Designing a minibinder for a Venturia AA1-like protein

A tryptophan on a beta strand was the most distinctive residue of this site, on an AA1-like domain-containing protein from Venturia. Around it lay mostly nonpolar side chains, with a proline-containing loop to one side. The binder was a helical protein of 68 residues.

Target sequence: MVSFTTLFATVAATASIVAASPFTRPDPPTTSACGGSNDEVLKITDFFSRKYDGINIATLGFNISATNGGELNFRCAPYDPAIDATAAQFEDKRVYFCAKDSSFSFSFENAANQLYLWQTIVTDTNILVGNGTIPNYCHAGGSSQTDMVCQQVADVNITMVQSA

Starting binder: GEEDDDDEREFRLLTPAQRRFIREQREIVRAAMRSGDSGTEELMEIFQESVDSDFKRMVAERKAEKRQ

Here is the predicted structure of the unmutated complex.
């Protein structure tokens, strides 16, 4: 069980870090103790991944938003706090922060298309966890014969529950 | 123990910001795991290991910087 940390995506100079996304959304404000209240159900949209070798994910990203009228809405990408930057290489099943100073972390299991989420609630010393399968469709990416881009085909709701 | 001494020595290599980050993550994980809910225990173990891995990788980056 391995985690190497999240890639930060709060650096404005990284506006193009979501390679397959048709547009770059700004990261949300980092969660605040009062405004970052945890919705029980989060919606995952605009997931993409790119596999230059057709097998291993090289880059990925997705949006997390609230489902009950909350204001949470941000782009998640693999932030690595050890280098204070977007991870140089995505590693399957490794836990990343969604962005610098984000309360959200994630891992993705490529073989099952399974997304795992953690949300730390600092003021309550609590961690919420959830997971869900991301239905996606892959097609030629165009940079080589093996290049593939995989894009989400249906919204996914993930129920977050209090941790152990 | 000797493991405590090694951890403490490595912890001192981190910047003040990195030390605060690791302390906060460890405390949140410790507090969150008190309930022992089996439905989430595996995911929490994964997260705990990720915090330890972050620490070790931060230390490795600091050691690499000091060799220059």
């Amino acid at each position: 069980m391995v985690s190497f940390t999240t890639l930060f995506a709060t650096v404005a100079a990284t506006a193009s870090i979501v390679a397959a996304s048709p547009f770059t959304r700004p990261d949300p404000p980092t969660t605040s103790a009062c405004g970052g209240s945890n919705d029980e159900v989060l919606k995952i949209t605009d997931f993409f991944s790119r596999k230059y070798d057709g097998i291993n994910i090289a880059t990925l990203g997705f949006n997390i938003s609230a489902t009950n009228g909350g204001e949470l809405n941000f782009r998640c990408a693999p932030y690595d706090p050890a280098i204070d930057a977007t991870a140089a290489q995505f590693e399957d099943k490794r836990v990343y922060f969604c962005a610098k100073d984000s309360s959200f972390s994630f891992s993705f299991e490529n073989a099952a298309n399974q997304l795992y989420l953690w949300q730390t609630i600092v003021t309550d010393t609590n961690i919420l966890v959830g997971n869900g399968t991301i239905p996606n469709y892959c097609h030629a990416g165009g940079s080589s014969q093996t290049d593939m881009v995989c894009q989400q085909v249906a919204d996914v709701n993930i129920t977050m529950v209090q941790s152990a | 123990g000797e493991e405590d001494d090694d951890d403490e020595r490595e912890f001192r290599l981190l910047t003040p910001a990195q030390r605060r980050f690791i302390r906060e993550q460890r405390e949140i994980v410790r507090a969150a795991m008190r309930s022992g809910d089996s439905g989430t225990e595996e995911l929490m173990e994964i997260f705990q290991e990720s915090v330890d891995s972050d620490f070790k990788r931060m230390v490795a980056e600091r050691k690499a910087e000091k060799r220059q």

All structures and binding outcomes here were predicted, and none was measured. In the starting model, the binder's third helix laid L43, I46 and F47 against that tryptophan, W118, and ran on to the target's D80 to I83 loop. Its second helix reached the target's F97, V122 and I127. Each candidate was built on the incumbent, the best design so far, and compared with it.

1. With S35->A and E61->A, the binder was predicted to bind worse. A35 still rested on the target's A164, while A61 left the target's I83 and only grazed A82. The binder's T40 gained a hydrogen bond to the backbone of target S163, but I28 lost target T120 and R57 lost its salt bridge to target D80. No single cause stood out, and the starting design stayed.

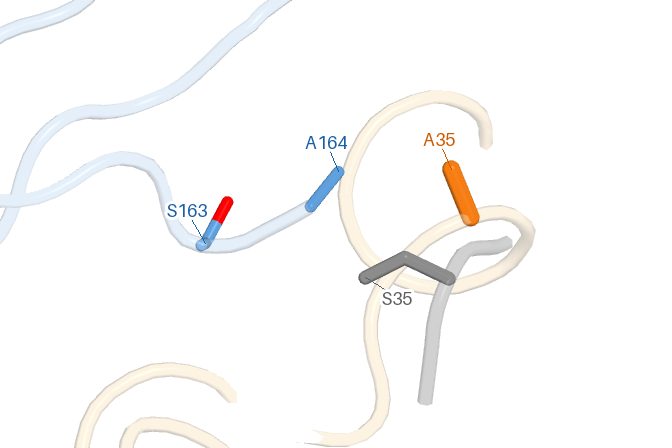
S35->A near the target's S163 and A164, with the old side chain in gray, the new one in orange and target residues in blue. The close-ups each come from a single predicted structure, whose polar contacts are dashed; the discussion ignores those that don't recur across predictions.

2. S50->A and R57->K made predicted affinity fall sharply. In the incumbent, S50 lay on the target's V95, and R57 paired with the target's D80 close to R94. Lysine keeps arginine's charge and alanine removes only serine's hydroxyl, yet the pair could not be placed reliably on the target. Both edits were dropped.

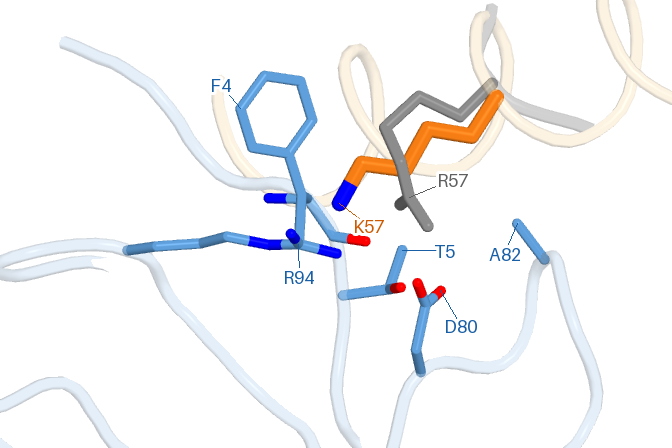
R57->K laid onto the earlier pose, near the target's D80, A82 and R94.

3. The candidate with R30->D and S53->D was predicted to bind better. Neither position touched the target consistently, before or after. The binder's I28 again lost target T120, and R57 its salt bridge, so the contacts did not explain the gain. The added negative charge may have mattered. This became the incumbent.

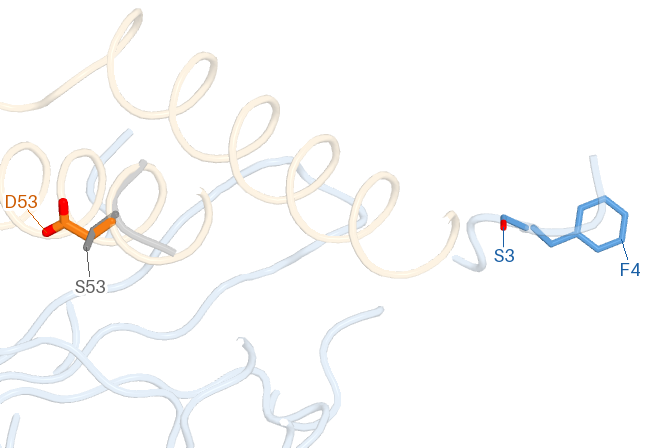
S53->D with the target's S3 and F4.

4. For S35->D, F47->Q and R57->I, the predicted effect was strongly negative. No dependable pose emerged. F47 had covered the target's V95, W118, T120 and I127, and a polar glutamine plausibly suited that largely nonpolar patch poorly. However, S35 on target A164 and R57 on target R94 changed too, so the blame could not be assigned. The incumbent stood.

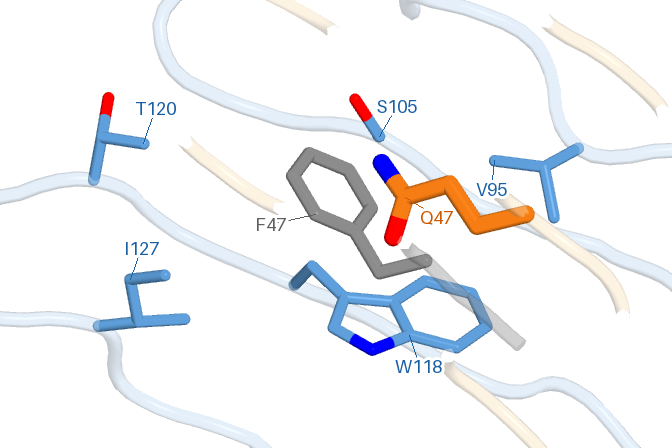
F47->Q among the target's V95, W118, T120 and I127.

5. F21->I with A31->L left predicted binding about the same. The smaller I21 kept the target's F97 but lost P81, while L31 settled on the target's T125, which alanine had only brushed. The binder's Q18 gained a hydrogen bond to the backbone of target P81, as D54 left that proline. Gains and losses may have cancelled, and neither edit was kept.

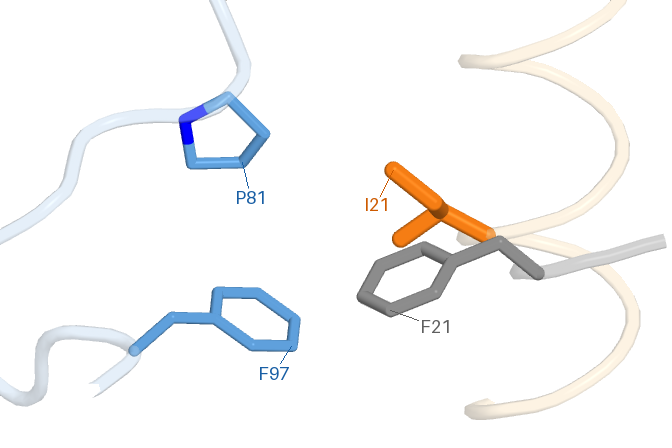
F21->I beside the target's P81 and F97.

6. After L43->K and M44->A, the binder was predicted to bind much more weakly. L43 had sat against the target's Y116, W118 and V129, and M44 against I127 and S163. The model no longer settled on a position for the binder. Putting a charge among nonpolar groups while shortening its neighbor probably undermined this patch, and the candidate was discarded.

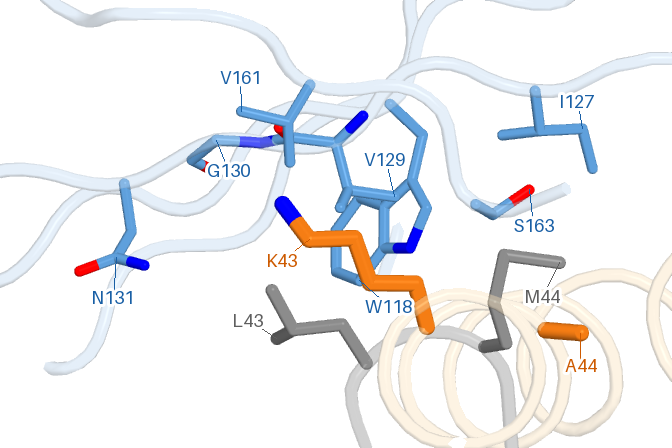
L43->K and M44->A laid onto the earlier pose, near the target's W118, I127, V129 and S163.

7. The combination I28->L, A31->Q and S50->I was computed to be highly unfavorable. I28 had touched the target's V122 and I127, A31 had skimmed T125, and S50 had rested on V95. A bulky isoleucine may have crowded that valine, but with no trustworthy pose this remained a guess. Nothing was carried forward.

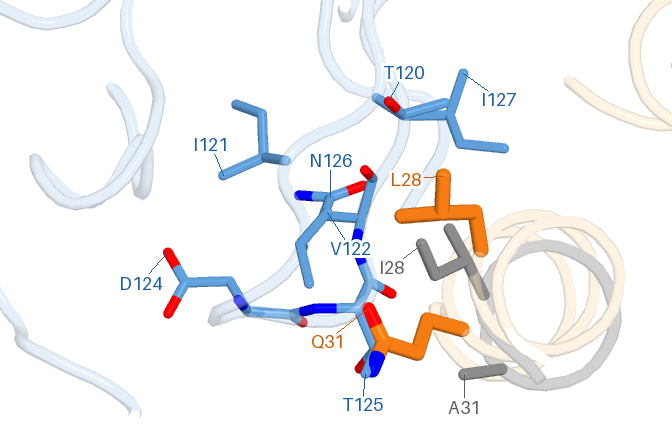
I28->L and A31->Q laid onto the earlier pose, near the target's V122, T125 and I127.

8. Predicted affinity fell steeply with R57->S and M58->I. I58 met the target's P81 and A82 just as methionine had. S57 left the target's R94 and scarcely reached A82, and the binder's E61 lost target I83. Removing a positive charge from beside R94 brought no rescue, perhaps because arginine's long side chain had supplied useful packing. The incumbent remained.

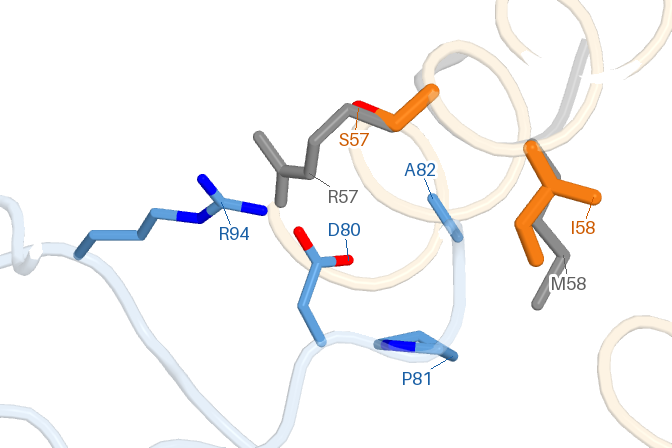
R57->S and M58->I with the target's D80, P81, A82 and R94.

9. E24->I and F47->M gave a candidate predicted to bind far worse. It sat in a different pose. I24 reached the target's F97, T120 and D124, where glutamate had only grazed V122. M47 kept the target's V95 and W118 but lost T120 and I127, suggesting that a flexible chain did not replace the broad ring. The edits were set aside.

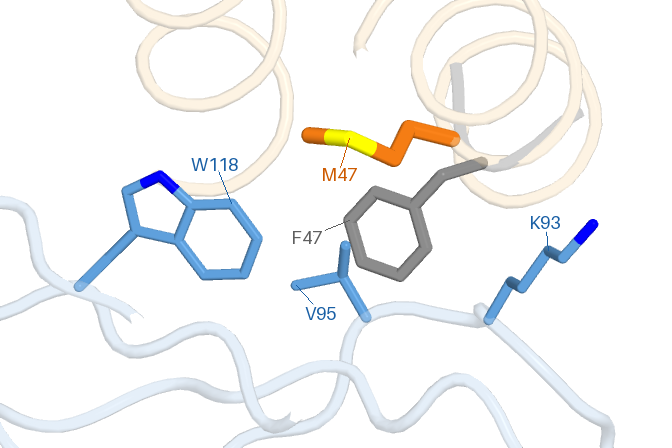
F47->M with the old binder laid onto the new pose, near the target's K93, V95 and W118.

10. With E27->A, G36->S and E61->N, predicted affinity rose. A27 came within slight reach of the target's T125, and the binder's A31 now rested on it. S36 made fuller contact with target S163 than glycine had. N61 traded packing on the target's A82 and I83 for a hydrogen bond to the A82 backbone, a natural role for a short amide. Any of these could have helped, and all three edits entered the incumbent.

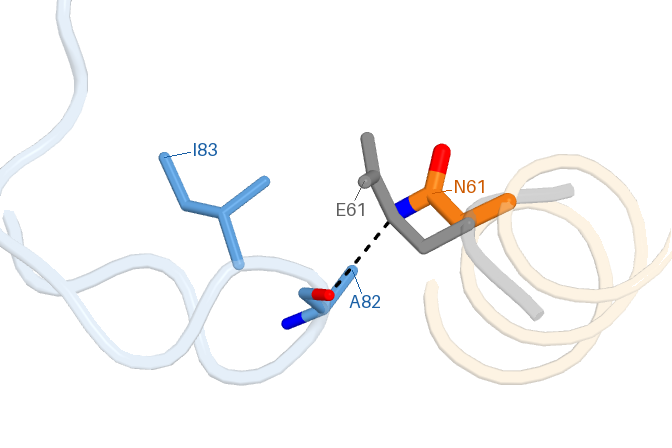
E61->N beside the target's A82 and I83.

11. F47->M paired with N61->R was computed to be unfavorable. M47 held only the target's W118, giving up V95, T120 and I127. R61 lay on target I83 without the hydrogen bond to A82. Methionine had again covered less than phenylalanine, though either edit could have caused the decline. Neither was retained.

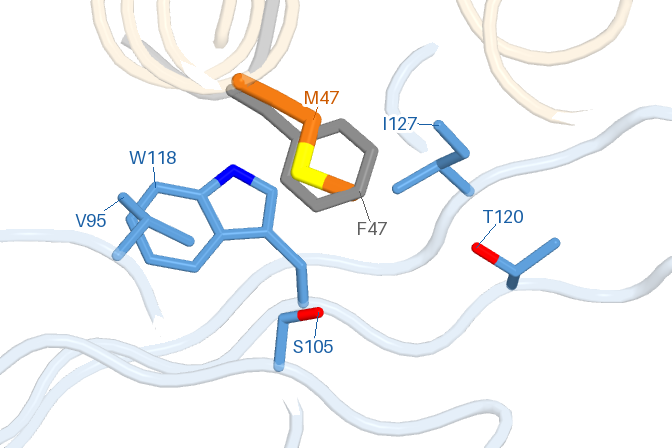
F47->M among the target's V95, W118, T120 and I127.

12. The binder carrying S35->H, L43->F and S50->T was predicted to bind much worse. The original residues had touched the target's A164, the Y116, W118 and V129 cluster, and V95, respectively. Every replacement was larger, so crowding was a possible cause, but the model offered no convincing placement to check. The incumbent held.

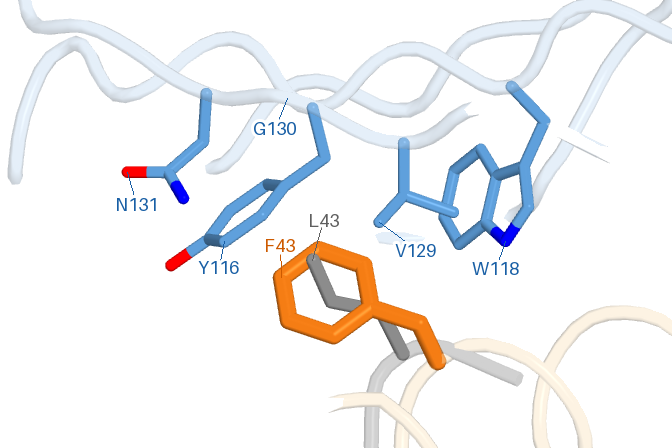
L43->F near the target's Y116, W118 and V129.

13. The predicted effect of I28->A and S35->E was negative. A28 still touched target I127 and added T125, and E35 stayed on target A164. The binder's R57 regained its salt bridge to target D80, and Q25 hydrogen-bonded to target T120. Against that, D37 lost a backbone hydrogen bond with target S163 and F47 lost T120, which may have counted for more. The edits went no further.

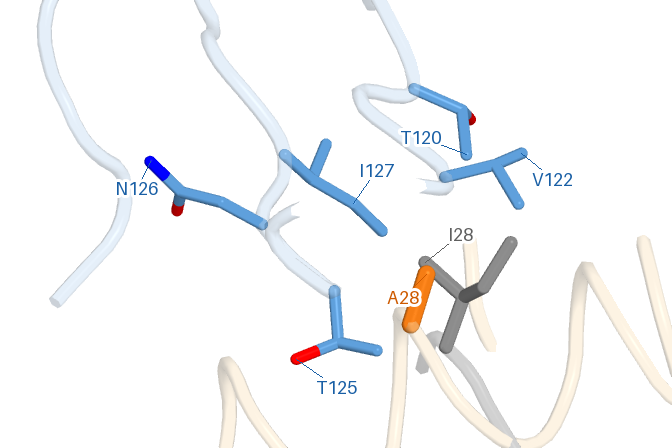
I28->A near the target's T120, V122, T125 and I127.

14. A32->F and N61->V produced a large fall in predicted affinity. Alanine had fitted against the target's I127, whereas F32 lay on S163 instead, perhaps too large for the original space. V61 has no side-chain hydrogen-bond donor and only brushed the target's A82 and I83. The binder's F47 also lost target V95. The incumbent was unchanged.

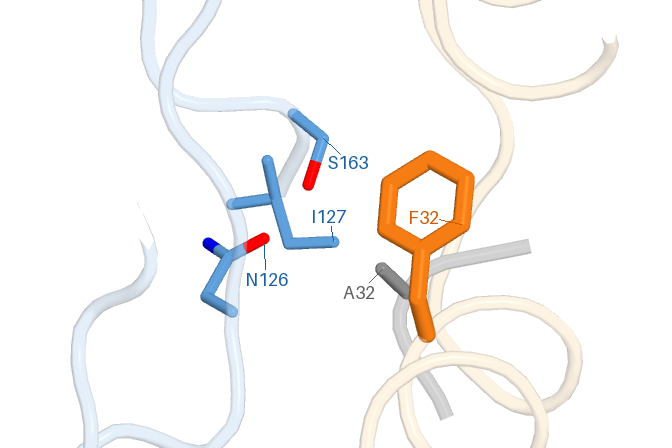
A32->F with the target's N126, I127 and S163.

15. With M44->I and D54->I, the binder was predicted to bind more tightly. I44 kept methionine's contacts with the target's I127 and S163. I54 removed a negative charge from beside target D80 and extended its packing from P81 to A82, a plausible source of the gain. The binder's D53 also formed a salt bridge with target R94, while F47 reached target F97 and I28 reached V122. Both edits were carried forward.

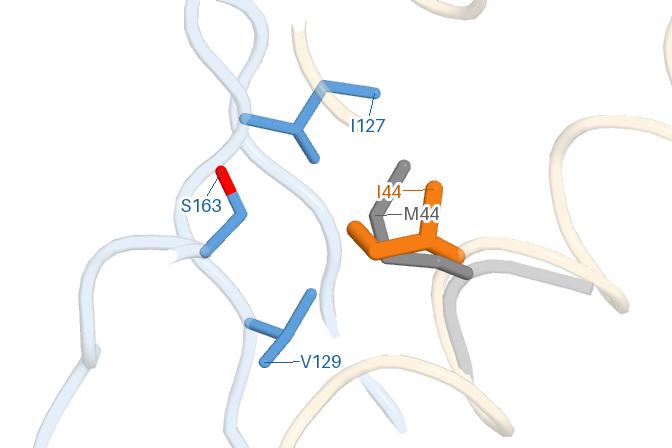
M44->I near the target's I127, V129 and S163.

16. F21->M, E24->D and A31->D made no appreciable difference to predicted binding. M21 kept the target's P81 and F97, D24 gained V122, and D31 stayed on T125. The binder's Q25 added a hydrogen bond to target T120, but A32, F47 and I54 lost the target's I127, F97 and A82, respectively. The exchange seemed roughly even, and the incumbent stayed.

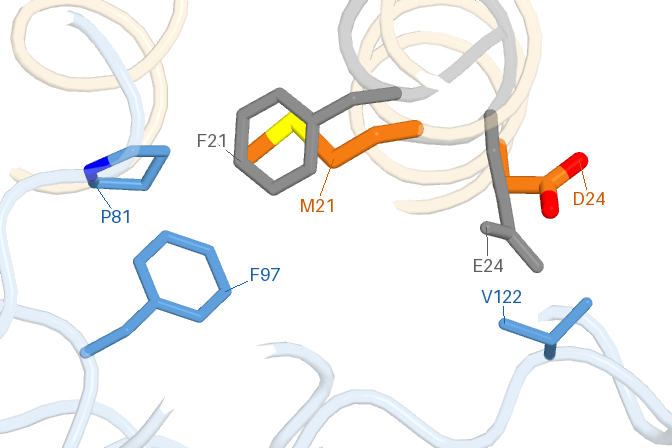
F21->M and E24->D with the target's P81, F97 and V122.

The best design was candidate 15, which carried E27->A, R30->D, G36->S, M44->I, S53->D, D54->I and E61->N. It was predicted to bind far better than the start, with a confidently modelled interface.

Final binder: GEEDDDDEREFRLLTPAQRRFIREQRAIVDAAMRSSDSGTEELIEIFQESVDDIFKRMVANRKAEKRQ

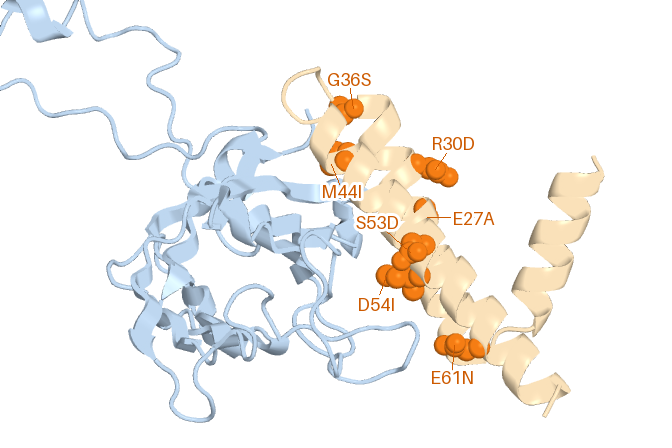
The final complex, with the target in pale blue, the binder in pale orange and side chains that differ from the start as orange spheres.

The predictions favored a nonpolar core over the target's strands: binder L43, I46 and F47 around target Y116, W118 and V129, with I28, a small A32 and I44 over target I127. At the target's loop, they favored a hydrophobic residue at binder position 54 against P81 and A82, and asparagine at 61 to bond with the backbone. Binder D53 and R57 supplied opposite charges for target R94 and D80. At the other end, S36, D37 and T40 held target S163 through packing and hydrogen bonds to its backbone.

Since edits always came in groups, each preference remained an inference. The predictions argued against trading the ring at binder position 47 for a polar or flexible chain, putting charge or extra bulk at 43, enlarging 32, or placing an acid beside target D80. Every candidate that replaced the binder's S35, S50 or R57 was also predicted to bind worse. Binder positions 21 and 31 looked more forgiving, and were the places where the predictions left most room for variation.